Client: Which surface of the target does this minibinder cover?

Consultant: It lies across several beta strands and neighbouring loops of LptE, the LPS assembly lipoprotein from Azospirillum. All structures and binding changes here come from computation, not experiment.

Client: The target sequence is: MYGNLGANSIGTAELQQVEIGGIKDRYGQKLRNLLIDRFYADGRPAAPRYRLETVLTASEQKLSLQKDATATRAQLVVNAPYQLIDAATGAILFQANARSYISYNVLEQQYGALVTVENAYDRAILEISNEITTRVAAQLGRKL

The 64-residue starting binder is: SMSEKDVFEFFYYSVRNNPHELERIFKFMLEFLGDNEKVAAELLDLMMAGDEEAAYKLFKKYFQ

This is the structural model for those sequences.
């Protein structure tokens, strides 16, 4: 209890009041699970005062700006636009895009780098979950 | 999972559920339309009218 007295406590107590909306598909479910773990790390969910709506999109691009071997490099770009919504009024309190860029080798030997696009997605989802959690906690810390 | 359709539905329902927040939604949607204000304005008009099919067709054409 005493650790949450300062303004520098990044809204962790208030995160319990956020209902995390469903996010489509397998990586959306992974993102939602990470958000649940982070938002409710300090306790069980409370009655929601807020709703977080997030959508996930990704694209894979070949990098022409890399070194001379760049035909063997690609970049995963993941975007997660989100809105923090007042559950009682429906007002948009805050909105932003969380984004992650992960580079990986396209032609690298499979047994030396079997962690490929799937690993890139997992890393991107982790980065996005941290970005969303930090930003929402900061917003809720200011609004009270 | 990785389609422009999911981003479209996010904005479509944001407009339909929050008709008093259109300026905020417009500015946010521009990020996904290459800052094409004309297209974003046309999209908002279609979304406010509830013409989901026409809005999606236009969104898909300009989504970046």
């Amino acid at each position: 209890m005493y650790g949450n007295l300062g303004a520098n406590s990044i809204g962790t107590a208030e995160l319990q009041q956020v209902e995390i909306g469903g996010i489509k598909d397998r990586y959306g479910q992974k993102l939602r699970n990470l958000l649940i773990d982070r938002f409710y790390a300090d306790g069980r969910p409370a009655a929601p005062r807020y709703r977080l709506e997030t959508v996930l999109t990704a694209s894979e691009q070949k990098l022409s700006l890399q070194k001379d071997a760049t035909a063997t490099r690609a970049q995963l770009v993941v975007n997660a636009p989100y809105q923090l919504i007042d559950a009682a009024t429906g007002a948009i309190l805050f909105q932003a895009n969380a984004r992650s860029y992960i580079s990986y080798n396209v032609l690298e030997q499979q047994y030396g780098a079997l962690v490929t696009v799937e690993n890139a997605y997992d890393r991107a989802i982790l980065e996005i979950s941290n970005e969303i959690t930090t930003r929402v906690a900061a917003q809720l810390g200011r609004k009270l | 999972s990785m389609s422009e359709k999911d981003v479209f539905e996010f904005f479509y329902y944001s407009v339909r559920n929050n008709p008093h927040e259109l300026e905020r939604i417009f500015k946010f949607m521009l990020e996904f339309l290459g800052d094409n204000e004309k297209v974003a304005a046309e999209l908002l008009d279609l979304m406010m009218a509830g013409d989901e099919e026409a809005a999606y067709k236009l969104f898909k054409k300009y989504f970046q």

Substitutions are in the binder, and the residues they touch are the target's. Each step is compared with the parent, the best design so far. What does S3N+E21Q do? Ser3 grazes Thr57, and Glu21 rests on Ile92, both from loops.

Consultant: The modelled interaction gets much stronger, and this becomes the parent. Asn3 hydrogen-bonds to the backbone of Leu56, and Gln21 to that of Ile92. Binder Met2 also gains backbone hydrogen bonds with Thr57 and Ala58. The amides probably suit exposed target backbone, though neither can be credited alone.

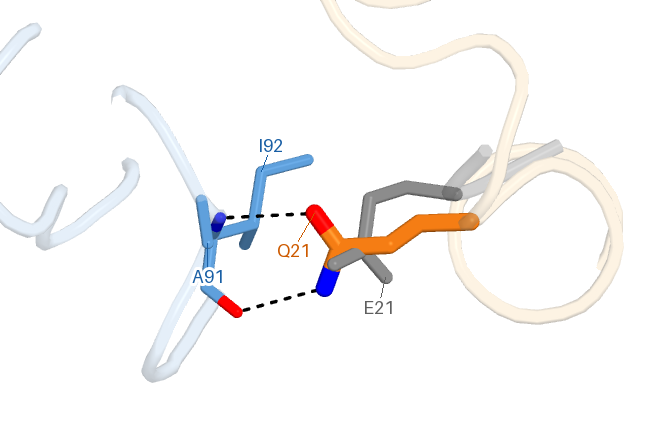
E21Q beside target Ala91 and Ile92, with the old side chain gray, the new orange and target residues blue. Throughout, dashed lines are the polar contacts of just the one model drawn; the text follows the consensus of the predictions, so the two can differ.

Client: And N3I+F10N? Asn3 bonds to Leu56, while Phe10, in helix 1, covers Glu53, Val55, Pro81, Tyr82 and Gln83.

Consultant: Predicted binding is far weaker, with no reliable placement of the binder. Small, polar asparagine probably cannot replace a ring spanning two strands.

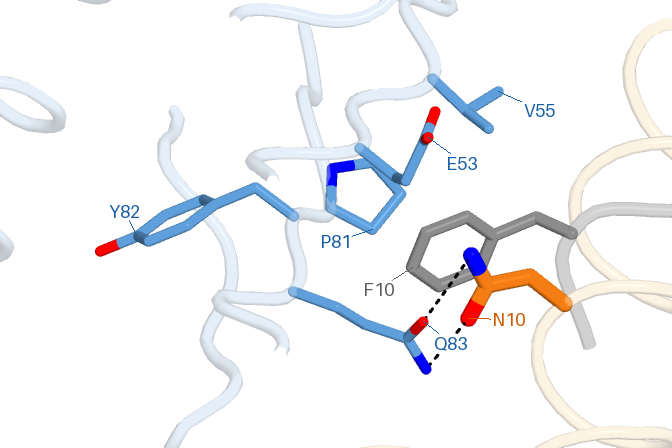
F10N among target Val55, Pro81 and Tyr82.

Client: What about F10Q+Q21Y? Phe10 covers that same patch, and Gln21 bonds to Ile92.

Consultant: The modelled interaction weakens greatly. No dependable pose emerges, so lost ring packing or a lost hydrogen bond is only a guess.

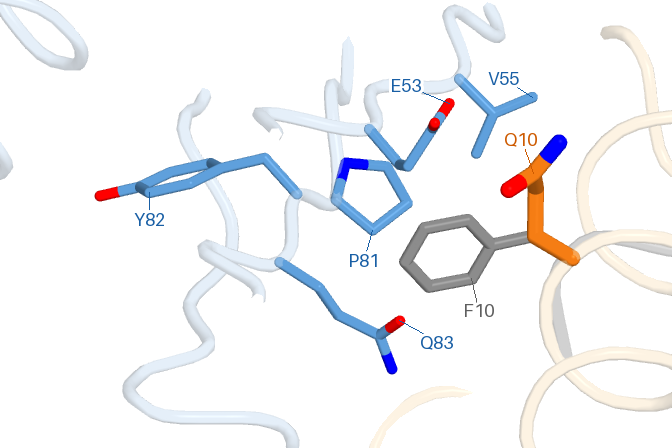
F10Q laid onto the parent's pose, near target Val55, Pro81 and Gln83.

Client: How does S14W+F28L+F63S fare? Ser14 in helix 1 hydrogen-bonds to Gln83, Phe28 in helix 2 lies against Pro81, Gln95 and Ala96, and loop residue Phe63 brushes Thr57.

Consultant: Much weaker binding is predicted, and the binder's position is uncertain. Tryptophan may crowd a site that fits serine.

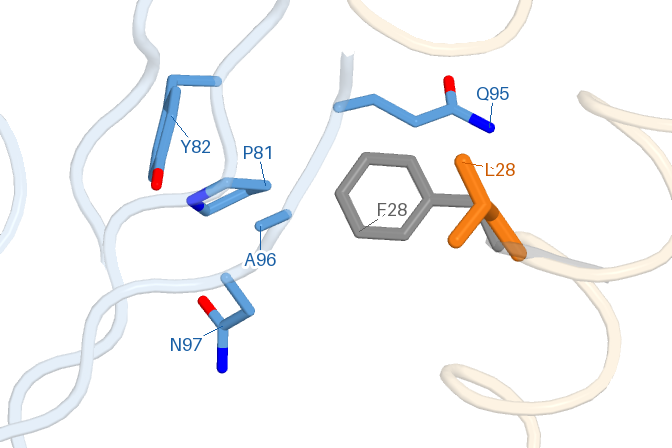
F28L overlaid on the parent's pose, near target Pro81, Gln95 and Ala96.

Client: And F10I+F28T, replacing two rings that meet Pro81?

Consultant: The computed interaction gets far weaker, with no trustworthy pose. These shorter, beta-branched residues probably cover less surface and suit helices less well.

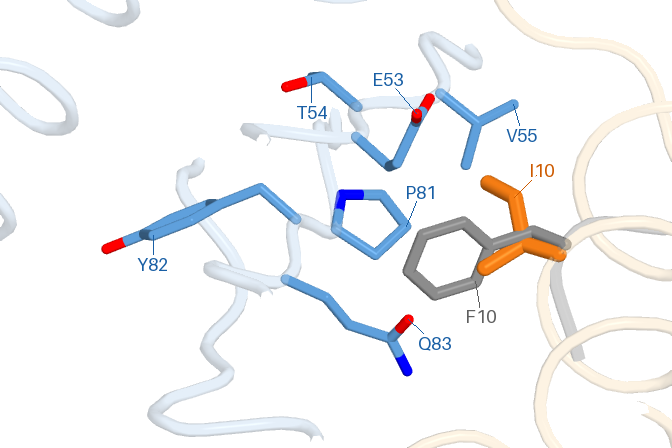
F10I placed on the parent's pose, near target Val55, Pro81 and Tyr82.

Client: What of N3H+F28L+F32N? Asn3 bonds to Leu56, Phe28 meets Pro81, Gln95 and Ala96, and Phe32, also in helix 2, covers Pro81 and Asn97.

Consultant: It greatly weakens the modelled interaction. His3 bonds to Asp25 instead, Leu28 still reaches its patch, and Asn32 keeps only Pro81. Binder Met2 loses its backbone bonds, and binder Glu9 its salt bridge to Lys24. Reduced aromatic packing may add to those losses.

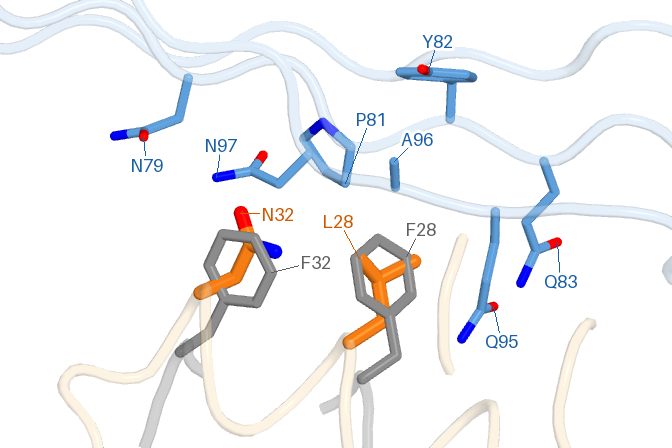
F28L+F32N around target Pro81, Ala96 and Asn97.

Client: And N18H+R24S+M48R? Loop residue Asn18 touches Ile92. Arg24 in helix 2 bonds to the backbones of Ile92 and Leu93, and through its own backbone to Gln95. Met48 in helix 3 has no steady contact.

Consultant: The predicted interaction gets stronger, so all three carry forward. His18 adds a hydrogen bond to the Gly90 backbone, Ser24 adds one to Gln95, and Arg48 still lacks a steady partner. The new bonds plausibly explain the gain.

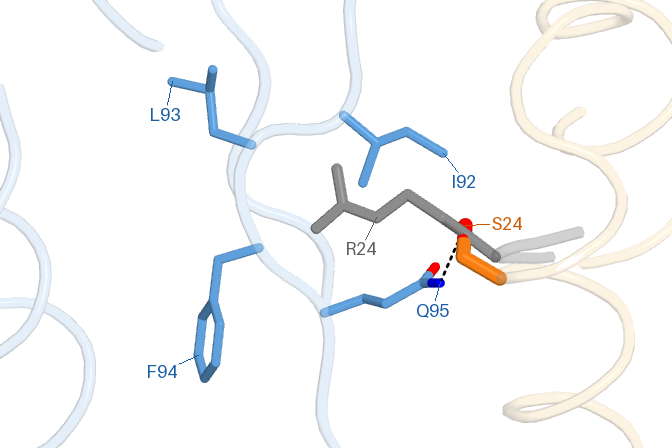
R24S beside target Ile92, Leu93 and Gln95.

Client: What happens with F28W+E31D? Phe28 lies on Pro81 and Gln95 through Asn97, while Glu31 in helix 2 just reaches Asn97.

Consultant: Modelled binding strengthens, making this the parent. Trp28 extends to Gln83 and hydrogen-bonds to the Ala96 backbone, which phenylalanine's ring cannot do. Asp31 bonds to Asn97 and forms a salt bridge with Arg99, perhaps because its shorter chain positions the charge better.

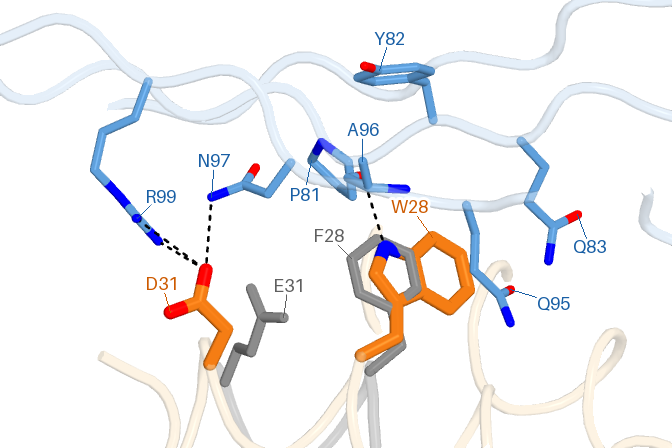
F28W+E31D with target Ala96, Asn97 and Arg99.

Client: And V7T+F10Y+D31N? Val7 in helix 1 touches Thr57 and Pro81, Phe10 spans its two strands, and Asp31 pairs with Arg99.

Consultant: The interaction comes out far weaker in the model, without a credible pose. Added hydroxyls may be costly to bury, and neutral asparagine cannot form the salt bridge.

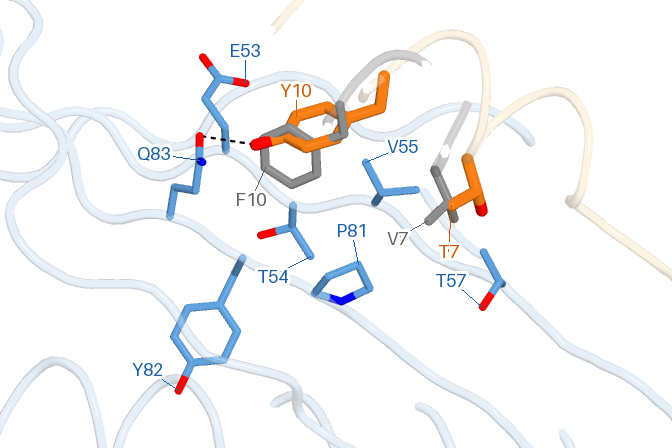
V7T+F10Y near target Val55, Thr57 and Pro81.

Client: How about N3L+D6T+F63T? Asn3 now bonds to Asp25 and Leu56, Asp6 in helix 1 forms a salt bridge with Lys24, and Phe63 skims Thr57.

Consultant: Predicted binding is about unchanged, and the parent stays. Leu3 rests on Asp25, Thr6 on Val55, and Thr63 has no steady contact. New backbone bonds from binder Trp28 and Asp31 to Asn97 and Arg99 may offset the lost polar contacts.

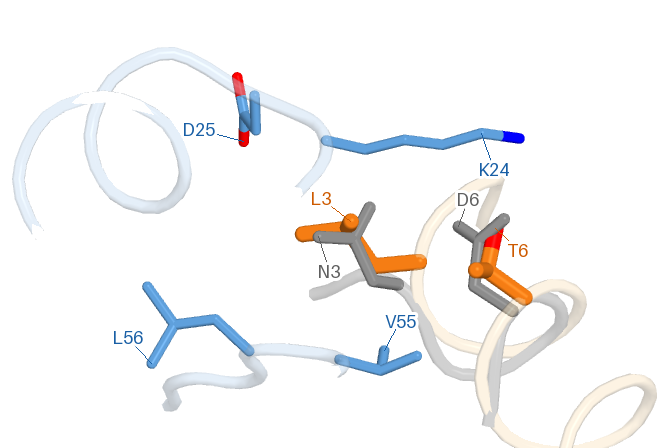
N3L+D6T beside target Lys24, Asp25 and Val55.

Client: And S14L+H18Y? Ser14 bonds to Gln83, and His18 to Gly90.

Consultant: The computed interaction weakens sharply, leaving no reliable pose. Larger side chains may disrupt both hydrogen bonds.

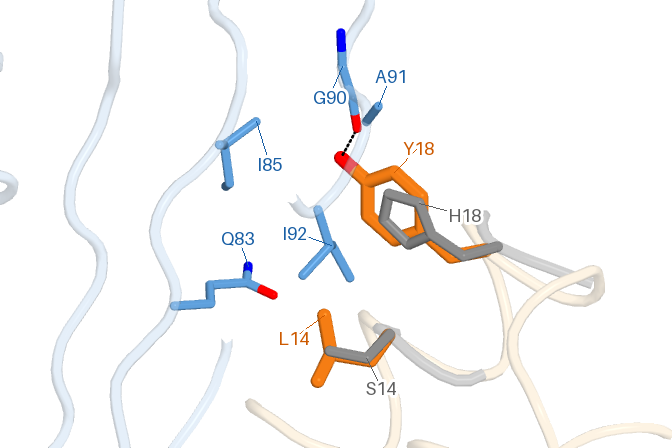
S14L+H18Y near target Gln83, Gly90 and Ile92.

Client: What does F10V+F32D+F63A give? Phe10 covers its patch, Phe32 meets Asn79, Pro81 and Asn97, and Phe63 grazes Thr57.

Consultant: A far weaker modelled interaction, with placement unresolved. Stripping two rings from around target Pro81 is the likely cause.

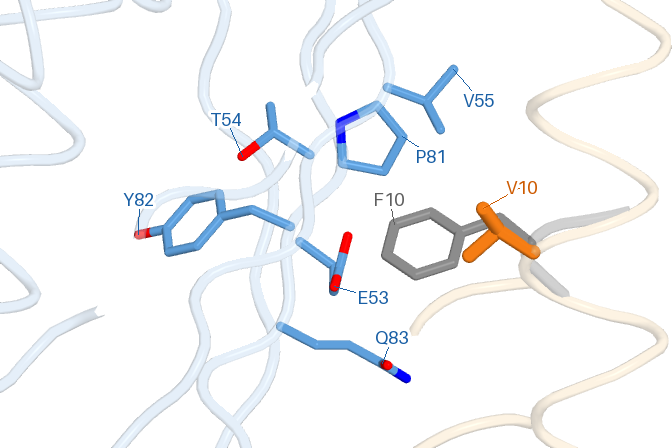
F10V superposed on the parent's pose, near target Val55 and Pro81.

Client: And N3Y+D31P? Asn3 bonds to Asp25 and Leu56, and Asp31 to Asn97 and Arg99.

Consultant: Predicted binding gets weaker. Tyr3 lies on Thr57 and Ala58, while Pro31 hardly reaches Asn97. Since Asn3 is replaceable in another step, suspicion falls on proline, which removes the salt bridge and may distort the helix.

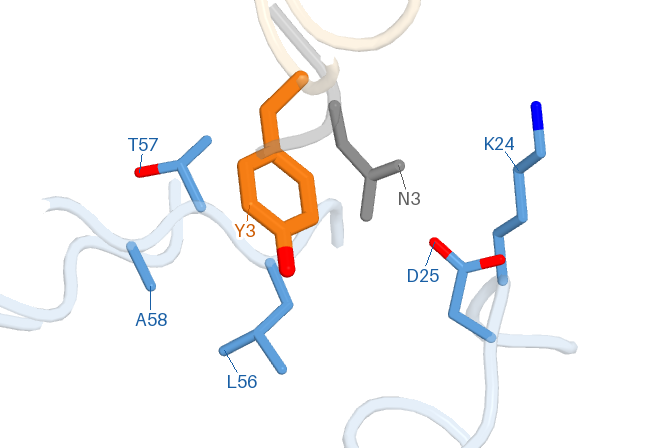
N3Y beside target Asp25, Thr57 and Ala58.

Client: What about W28M+F32L? Both rings touch Pro81, and Trp28 bonds to Ala96.

Consultant: The modelled interaction becomes much weaker. Met28 loses that bond and the Gln83 contact, Leu32 leaves Pro81, and binder His18 loses its bond to Gly90. Hydrophobicity alone seems insufficient here.

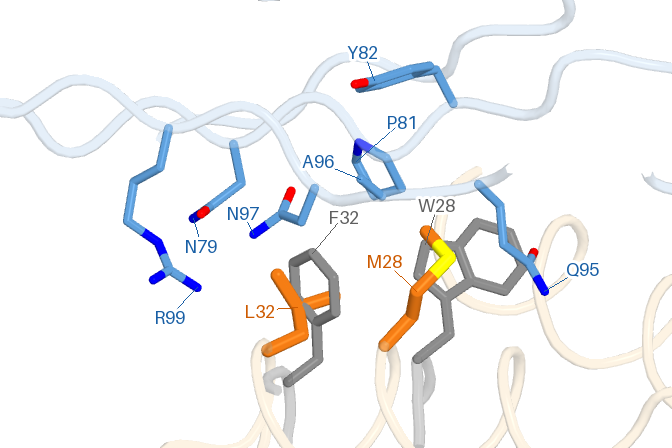
W28M+F32L around target Asn79, Pro81 and Ala96.

Client: What comes of D31W+F32H? Asp31 pairs with Asn97 and Arg99, and Phe32 rests on Asn79, Pro81 and Asn97.

Consultant: Computed binding weakens greatly, and the binder cannot be placed reliably. Tryptophan has no charge to offer target Arg99, and the smaller, more polar histidine probably suits target Pro81 less well.

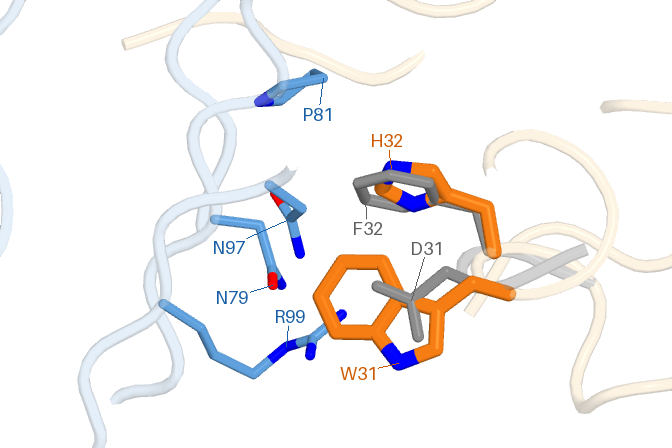
D31W+F32H laid onto the parent's pose, near target Pro81, Asn97 and Arg99.

Client: And M2F+N3S+W28F? Loop residue Met2 runs along Leu56 to Ala58, Asn3 bonds to Asp25 and Leu56, and Trp28 to Ala96.

Consultant: Weaker binding is predicted. Phe2 keeps the backbone bonds and adds Tyr121, but Ser3 makes only glancing contact. Phe28 lacks the Ala96 bond, and binder Asp31 loses both partners. Those polar losses probably outweigh the added packing.

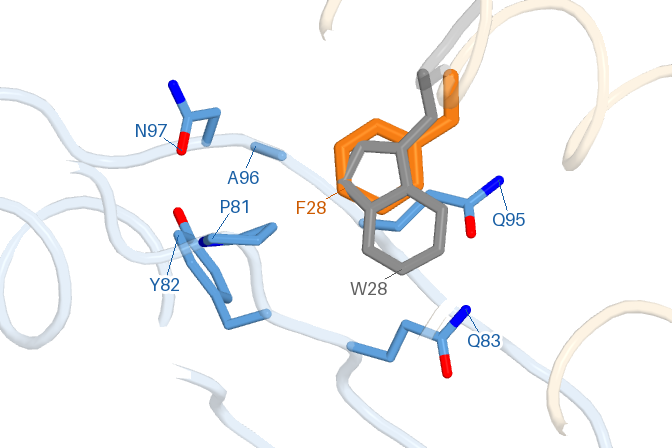
W28F near target Pro81, Gln83 and Ala96.

Client: How does M2Q+N3W+F32S fare? Met2 bonds to Thr57 and Ala58, Asn3 to Asp25 and Leu56, and Phe32 covers Asn79, Pro81 and Asn97.

Consultant: The computed interaction gets far weaker. Trp3 bonds to Asp25 and touches Thr57 and Ala58, but Gln2 and Ser32 scarcely meet the target. Losing the strand pairing and the ring probably both matter.

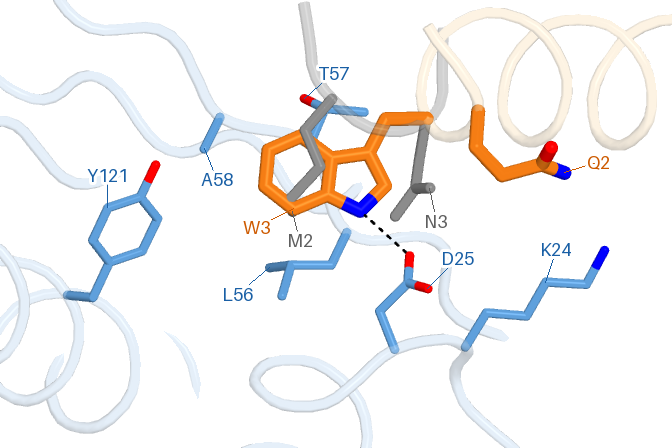
M2Q+N3W near target Lys24, Asp25 and Ala58.

Client: Which design is best overall?

Consultant: The one carrying S3N+N18H+E21Q+R24S+F28W+E31D+M48R, with a confidently modelled interface and much stronger predicted binding than the start: SMNEKDVFEFFYYSVRNHPHQLESIFKWMLDFLGDNEKVAAELLDLMRAGDEEAAYKLFKKYFQ

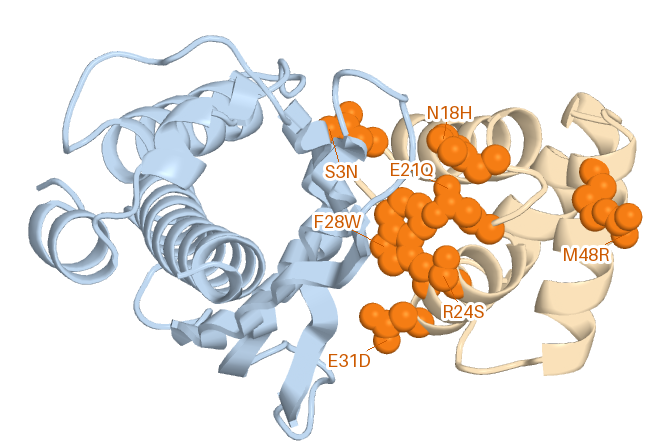
The final complex, with the target pale blue, the binder pale orange and changed side chains as orange spheres.

Client: So what does this target want from a binder?

Consultant: The predictions favor aromatic rings around target Pro81, supplied by binder Phe10, Trp28 and Phe32. Around them, they favor hydrogen bonds to target backbone from Met2's main chain and from His18, Gln21 and Trp28. They also favor small polar residues at binder positions 14 and 24, and aspartate at 31 facing target Arg99. Binder positions 3, 6 and 63 appear more tolerant.

They argue against replacing Phe10, even with tyrosine, shrinking the rings at 28 or 32, adding bulk at 14, or removing the charge at 31. Because the substitutions always come in groups, each single-position preference remains an inference.